# Nanobody variants against the thioesterase YigI

The target is YigI, a medium/long-chain acyl-CoA thioesterase from Pseudomonadota.

Target sequence: MTPEETNTLLMKRPFFRFLGFTIVNIEEGHVAAQMPFSESYIGNPVMNYYHGGIIASVMEAVASVAVWQDLRNRSPKPINLTVDYLRPAIAEPLNVRATVLRKGRRMASVEAVSWQAEPEISVAKGLFHFLLA

Starting nanobody, 123 residues: EVQLVESGGGVVQPGRSLRLSCAASGFTFSGSLMHWVRQAPGKGLEWIGNIYPNGGTYYNPSLKSLVTISRDDSTNTLYLQMNSLRAEDTAIYYCARDGLLVGLKILPEGFSWGKGTLVTVSS

A model of the two together, with the target as the first chain:
Amino acid sequence: MTPEETNTLLMKRPFFRFLGFTIVNIEEGHVAAQMPFSESYIGNPVMNYYHGGIIASVMEAVASVAVWQDLRNRSPKPINLTVDYLRPAIAEPLNVRATVLRKGRRMASVEAVSWQAEPEISVAKGLFHFLLA
Amino acid sequence: EVQLVESGGGVVQPGRSLRLSCAASGFTFSGSLMHWVRQAPGKGLEWIGNIYPNGGTYYNPSLKSLVTISRDDSTNTLYLQMNSLRAEDTAIYYCARDGLLVGLKILPEGFSWGKGTLVTVSS
């Protein structure tokens, strides 16, 4: 399935539509996405920084796409996640790359990183575990 | 086959406005991340901005007040509105389907590019 076809299906789901991220690349075990900035994502209006919850949410969502076998079915269920916030995210688009670390029959582990200006300079890193349908 | 065809370029006087169009085919346009990029004579590529499937836009800060990007998913058409044109806006304008464009850097591999449309701003 192409990134564009994937995005069309994701936009049918209210929470994915709210986050508004776009899948820009899909390869085996890897998914890359970009989320446009929205004023609704700001957690610190003085500094104009993203809310950490928004960052974690888009990272989890992109990670779930990396292990989502059939987008017409139920999404993978999160078991747990850990997110390290390394740098503030400013009022610009946020990039996410998800890499599948392990995928069994019933469970998967996915690493995700987010960044803005430089791919090598992470805003956040996370590890996400899913129960597969 | 992915095809992107820009139109609307030409010679315009300084201070005027111009709207460029990009007709897209061969992919699901409504789910795409689309970009406008320009190249002035003898210069490198300059990213203008993009538009997401949900209609959100993001612009090069140096151009933000001068341009507006829009899309019409019913006609598979991407638009660039440019206002208060100056001689320095003379360039070939390209539309591009998303590849590895992250932040303000252009990573041209993986993009599908149009052939461009020339805009000349001259008295």
């Amino acid at each position: 399935m192409t990134p564009e076809e994937t995005n069309t299906l994701l936009m049918k789901r209210p929470f994915f539509r709210f986050l508004g991220f776009t899948i820009v690349n899909i390869e085996e075990g890897h998914v890359a996405a970009q989320m446009p900035f929205s004023e609704s994502y700001i957690g610190n209006p003085v500094m104009n920084y993203y809310h950490g919850g928004i960052i974690a949410s888009v990272m989890e969502a992109v990670a779930s796409v990396a292990v989502w076998q059939d987008l017409r079915n139920r999404s993978p269920k999160p078991i747990n996640l850990t997110v390290d916030y390394l740098r503030p995210a400013i009022a610009e688009p946020l990039n996410v790359r998800a890499t599948v670390l392990r995928k069994g029959r019933r469970m998967a582990s996915v690493e995700a990183v987010s960044w803005q200006a430089e791919p090598e300079i992470s805003v956040a890193k996370g590890l996400f575990h899913f129960l597969l349908a | 086959e992915v095809q992107l065809v820009e139109s609307g370029g030409g010679v315009v006087q300084p201070g005027r406005s111009l709207r460029l169009s990009c007709a897209a085919s061969g992919f699901t346009f409504s789910g795409s991340l689309m970009h406008w990029v320009r190249q002035a004579p003898g210069k490198g590529l300059e990213w203008i901005g993009n538009i997401y499937p949900n209609g959100g836009t993001y612009y090069n800060p140096s151009l933000k007040s001068l341009v507006t990007i829009s899309r019409d998913d019913s006609t598979n058409t991407l638009y660039l509105q440019m206002n208060s044109l100056r001689a320095e806006d003379t360039a070939i304008y390209y539309c591009a389907r998303d590849g590895l464009l992250v932040g303000l850097k252009i990573l041209p591999e993986g993009f599908s590019w149009g052939k461009g449309t020339l805009v000349t701003v001259s008295s």

Numbering runs sequentially along each chain, without an antibody scheme. All structures are computed, and every effect on binding is estimated from them rather than measured.

The starting binder uses all three CDR loops. In CDR1, the Gly31 backbone hydrogen-bonds to target Asn7, and Leu33 rests against target Val24. In CDR2, Asn50 and Tyr52 hydrogen-bond to target Gln34, while Tyr52, Pro53 and Tyr58 lie against target Pro36, Thr22 and Pro93, respectively. In CDR3, Arg97 forms a salt bridge with target Glu4.

Each step edits the template, the best design so far, and is compared with it.

Step 1. What do G31V and Y52W do together? Prediction: A large loss. In the template, binder Gly31 bonds to target Asn7 and binder Tyr52 to target Gln34, but the variant cannot be placed reliably. Added bulk at either site may be responsible.

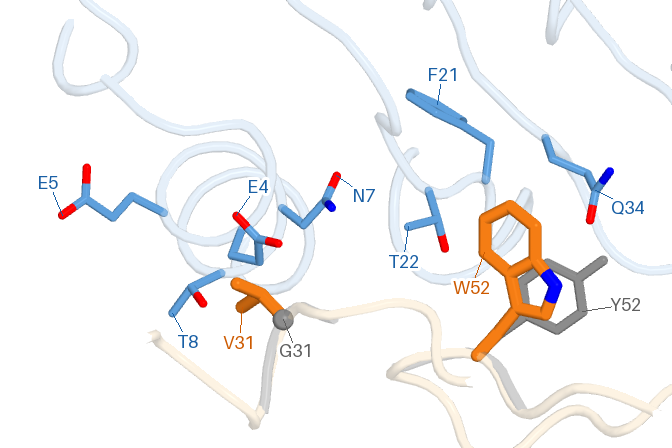
G31V and Y52W on the earlier pose near target Asn7 and Gln34, with old side chains gray, new ones orange and target residues blue. Each close-up shows one of several predicted models, with close polar atoms joined by dashes; a bond that most other predictions lack is treated as absent in the text.

Step 2. How does G31D fare alone? Prediction: It is expected to bind far worse. Again no dependable pose emerges. Glycine's lack of a side chain may be what lets CDR1 sit so close to the target helix at Asn7.

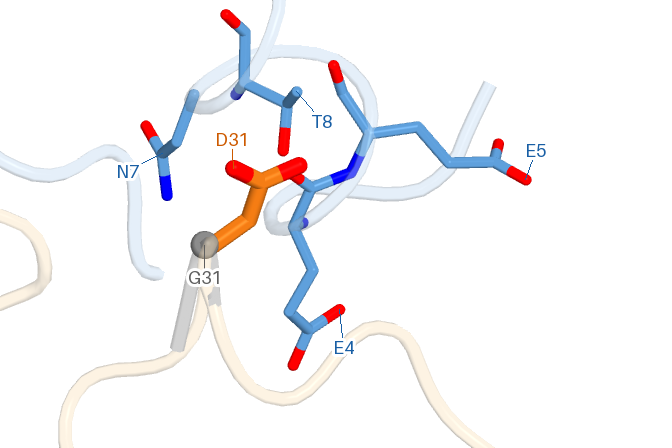
G31D laid onto the earlier pose, beside target Glu4, Asn7 and Thr8.

Step 3. What follows from T28N in CDR1? Prediction: Computed affinity decreases sharply. Binder Thr28 only grazes target Glu4, Glu5 and Thr8, yet with asparagine the binder's placement becomes uncertain. Such light contacts do not explain the loss.

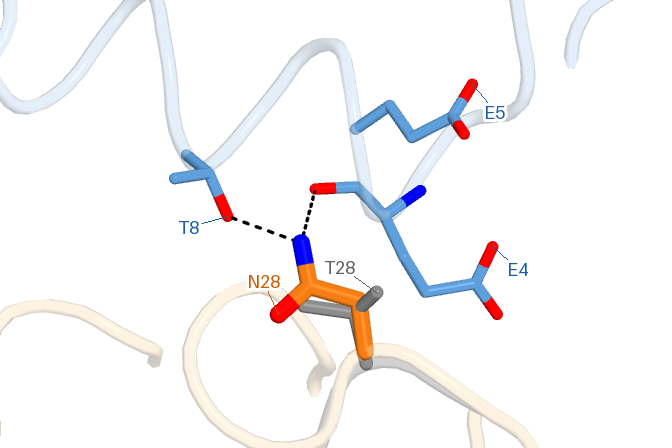
T28N with target Glu4, Glu5 and Thr8.

Step 4. What is the effect of D98N in CDR3? Prediction: A large gain, and this variant becomes the template. Binder Asp98 hardly reaches target Val24, whereas Asn98 sits against it and hydrogen-bonds to both its backbone and target Glu4. Binder Leu100 also gains contact with target Trp115. The amide probably suits this spot because it donates hydrogen bonds, which a carboxylate cannot, and brings no negative charge toward Glu4.

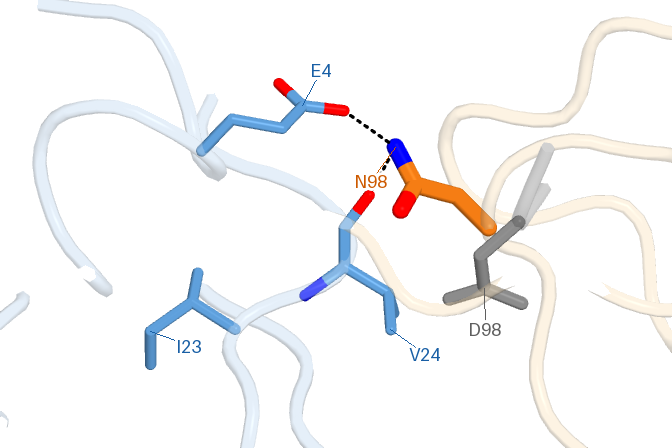
D98N with target Glu4, Ile23 and Val24.

Step 5. How do S32E and E109Q affect the design? Prediction: The pair underperforms badly in silico. Binder Ser32 brushes target Glu4, while Glu32 presses a larger, like-charged group against it. Binder Gln109 gives up Glu109's contact with target Ala32 and its salt bridge to the target's Arg97. Binder Phe27, Leu33 and Pro53 lose contacts too. Crowding and repulsion at Glu4 are plausible causes, but neither edit is isolated.

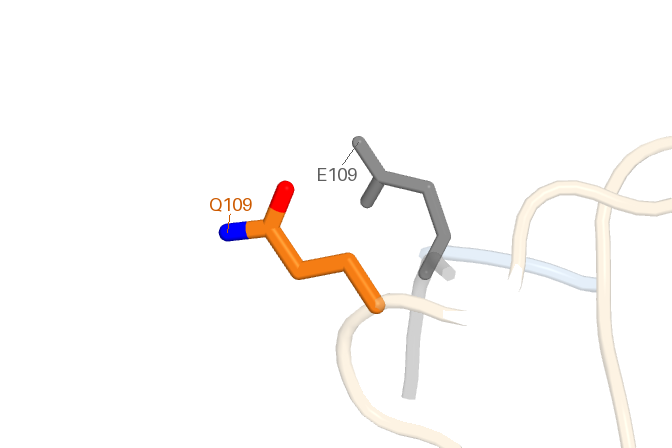
E109Q, with the old binder laid onto the new pose and no target residue near enough to draw.

Step 6. What does T28R do? Prediction: Essentially no change, so the template keeps Thr28. Arginine leans on target Glu4, which threonine only skims, but forms no salt bridge. Binder Glu109 gains contact with target Asn25 while binder Pro53 leaves target Met11, changes that may offset each other.

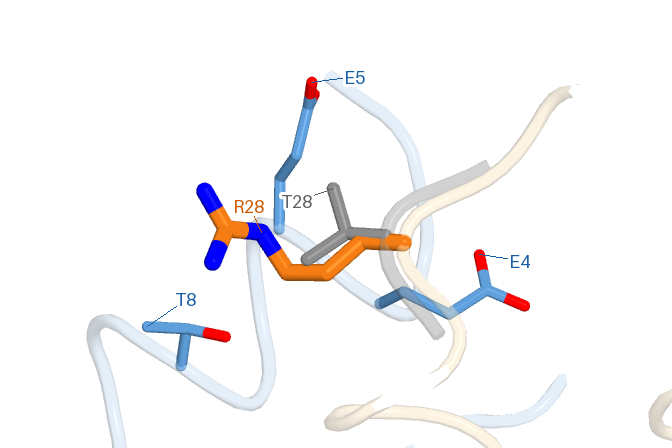
T28R beside target Glu4, Glu5 and Thr8.

Step 7. What happens with L100R and L101F? Prediction: The edits are expected to impair binding. Binder Leu100 nestles among target Val24, Ala33, Asn95 and Trp115, but Arg100 finds no lasting contact. Binder Leu101 makes backbone hydrogen bonds to target Gln34 and Asn95, whereas Phe101 merely grazes Gln34. A charge probably fits this largely nonpolar patch poorly, though either edit could contribute.

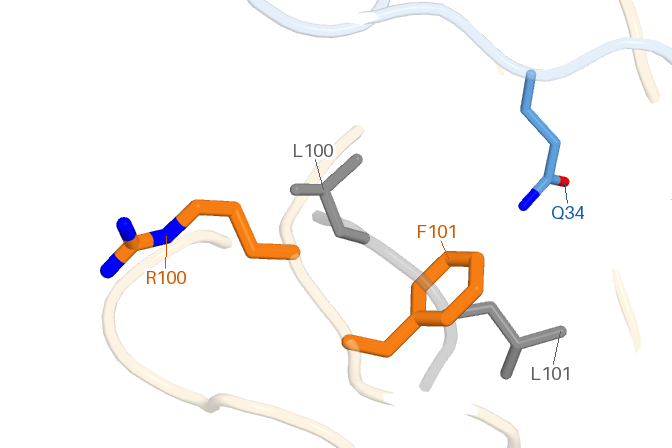
L100R and L101F near target Gln34, with the old binder laid onto the new pose.

Step 8. How does Y58N in CDR2 compare? Prediction: Modelled affinity decreases. Binder Tyr58 lies against target Pro93, which the shorter asparagine scarcely reaches, and binder Asn50 loses its hydrogen bond to target Gln34. An aromatic face likely complements the proline ring better than a small amide does.

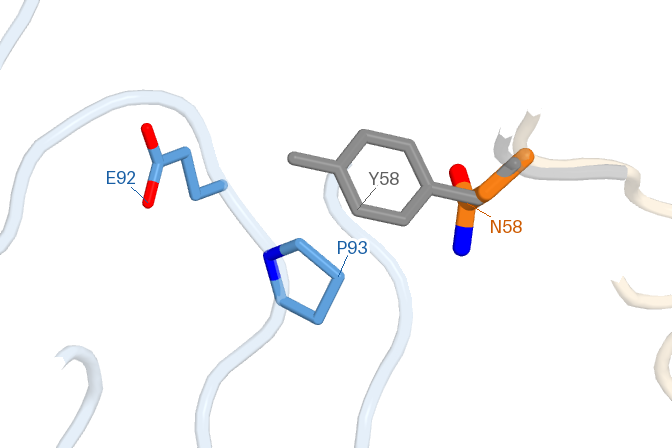
Y58N with target Glu92 and Pro93.

Step 9. What comes of pairing F27I with E109V? Prediction: The variant outperforms the template in silico, and both edits carry forward. Binder Ile27 contacts target Glu4 as phenylalanine does, now joined by binder Thr28. Binder Val109 settles against target Asn25, replacing glutamate's contacts with target Ala32 and Arg97. That salt bridge thus seems dispensable, though this step cannot apportion the gain.

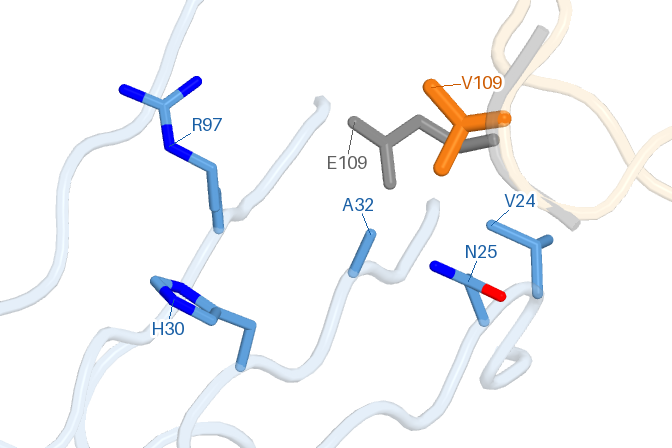
E109V among target Val24, Asn25, Ala32 and Arg97.

Step 10. What does L100S do alone? Prediction: It is expected to bind much worse. Binder Leu100 spans target Val24, Asn95 and Trp115, while serine keeps only a faint touch on Val24. Binder Asn98 also loses its bond to the Val24 backbone. Leucine's hydrophobic bulk appears to anchor this stretch of CDR3.

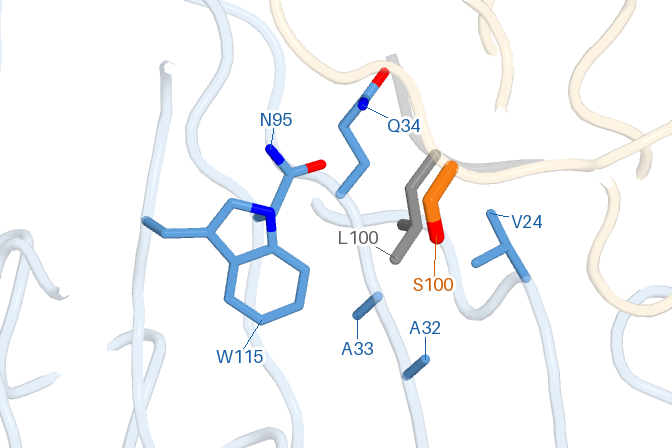
L100S with target Val24, Asn95 and Trp115.

Step 11. How do N98V and V102S fare? Prediction: Computed affinity decreases steeply. Binder Val98 lacks asparagine's hydrogen bonds to target Glu4 and Val24, and the pose shifts. Where binder Val102 rests on target Ala117, Ser102 bonds to that residue's backbone and contacts target Pro119. Given step 4, losing the amide is the likelier cause.

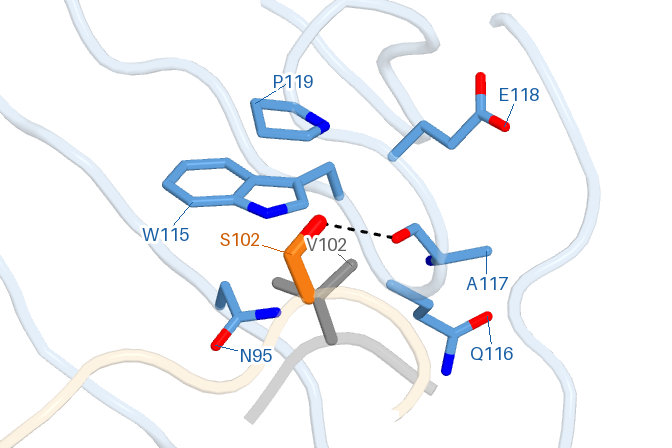
V102S beside target Trp115, Ala117 and Pro119.

Step 12. What results from Y52N with V102T? Prediction: The pair is expected to improve binding, and it enters the template. Binder Asn52 gives up tyrosine's hydrogen bond to target Gln34 and only skims target Thr22 and Pro36. Binder Thr102 keeps valine's contact with target Ala117 and adds Glu118, while binder Leu100 now reaches Gln34. Broader CDR3 contact may outweigh what CDR2 loses.

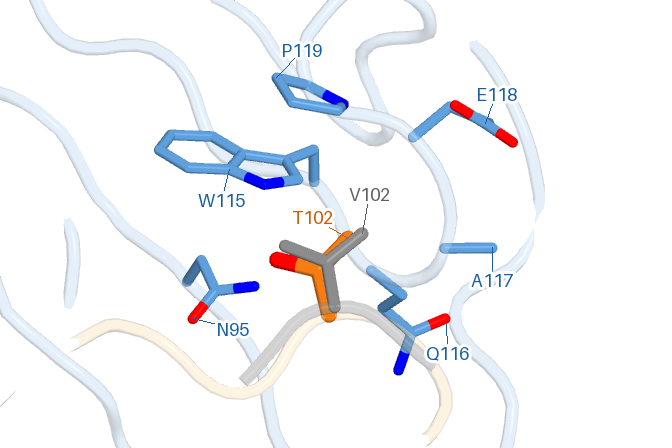
V102T beside target Ala117 and Glu118.

Step 13. What is the effect of S32H? Prediction: A large loss. Histidine presses on target Glu4, which serine only brushes. New contacts form with target Gln34 and Glu92, but binder Ile27 and Thr28 leave Glu4, and binder Pro53 leaves target Met11. As in step 5, a bigger residue here seems to displace its neighbors from the helix.

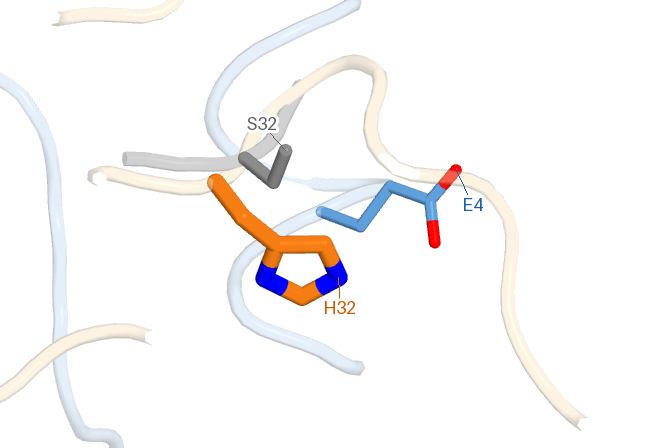
S32H with target Glu4.

Step 14. What do I27F and N52Y do together? Prediction: Modelled affinity stays about level, and the template stands. Binder Phe27 keeps the contact with target Glu4, Tyr52 regains target Gln34 and Pro36, and Thr102 adds a hydrogen bond to target Trp115. Unless the two reversions cancel out, this suggests that E109V and V102T supply most of the gains in steps 9 and 12.

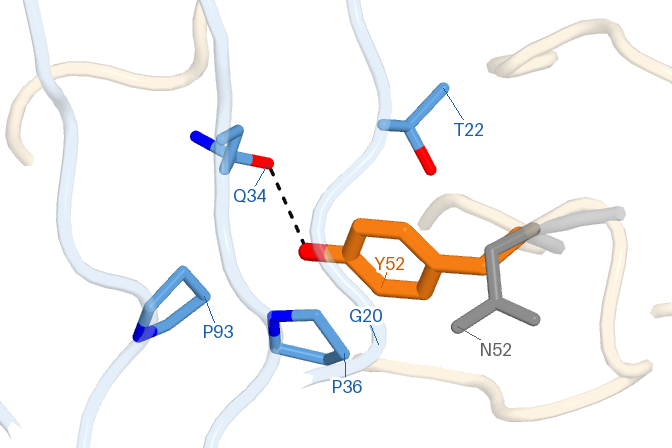
N52Y with target Thr22, Gln34 and Pro36.

Step 15. How does G31N compare? Prediction: It underperforms by a wide margin in silico. Binder Asn31 retains glycine's backbone bond to target Asn7, touches target Glu4 and hydrogen-bonds to target Thr8. Despite these and other added contacts, binder Ile27 and Thr28 lose Glu4, and binder Pro53 loses target Met11. A side chain here probably alters how CDR1 seats on the helix.

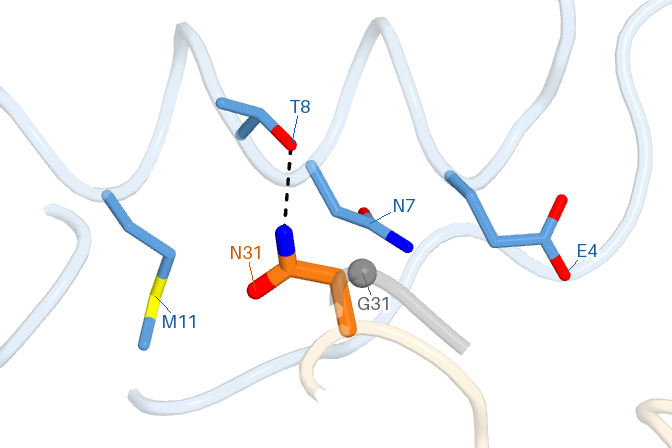
G31N with target Glu4, Asn7, Thr8 and Met11.

Step 16. What happens with G99P and G110S? Prediction: They are expected to impair binding severely. Both binder glycines lightly touch target Val24, and Gly110 also Asn25, but neither replacement holds a contact. Although contacts appear elsewhere, binder Leu100 loses target Ala33 and Gln34, and binder Ile27 loses target Glu4. CDR3 may need the backbone freedom of one or both glycines.

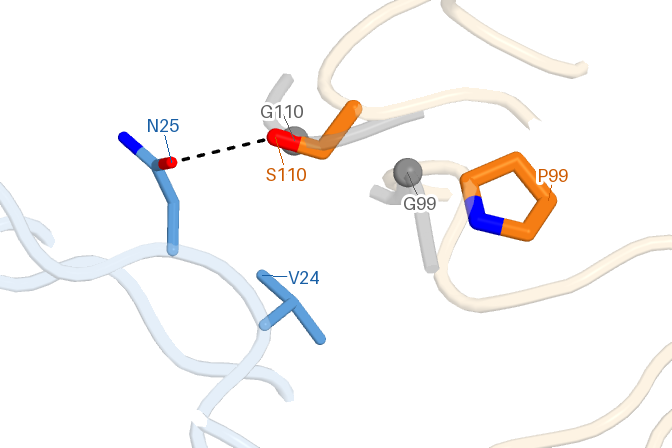
G99P and G110S near target Val24 and Asn25.

The best design overall is the template from step 12. It carries F27I, Y52N, D98N, V102T and E109V, has a confidently modelled interface, and is predicted to bind far better than the start.

Final sequence: EVQLVESGGGVVQPGRSLRLSCAASGITFSGSLMHWVRQAPGKGLEWIGNINPNGGTYYNPSLKSLVTISRDDSTNTLYLQMNSLRAEDTAIYYCARNGLLTGLKILPVGFSWGKGTLVTVSS

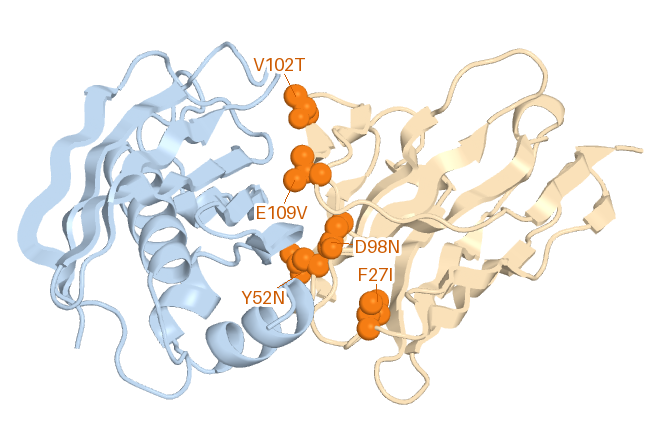
The whole final complex, with the target pale blue, the binder pale orange and side chains that differ from the start as orange spheres.

The predictions favor an interface centered on CDR3. Binder position 98 wants a neutral amide that bonds to target Glu4 and the Val24 backbone, and position 100 a hydrophobic side chain such as leucine against target Val24 and Trp115. Alongside them, binder Arg97 pairs with target Glu4, and the Leu101 backbone bonds to target Gln34 and Asn95. Binder Thr102 and Val109 appear helpful, as does an aromatic ring at 58 against target Pro93, while binder positions 27 and 52 seem more tolerant.

Facing the target helix, the predictions favor keeping binder Gly31 and a small residue at 32, with threonine or arginine rather than asparagine at 28. They argue against acidic side chains near target Glu4, small polar or charged residues at binder position 100, and replacing binder Gly99 and Gly110 together.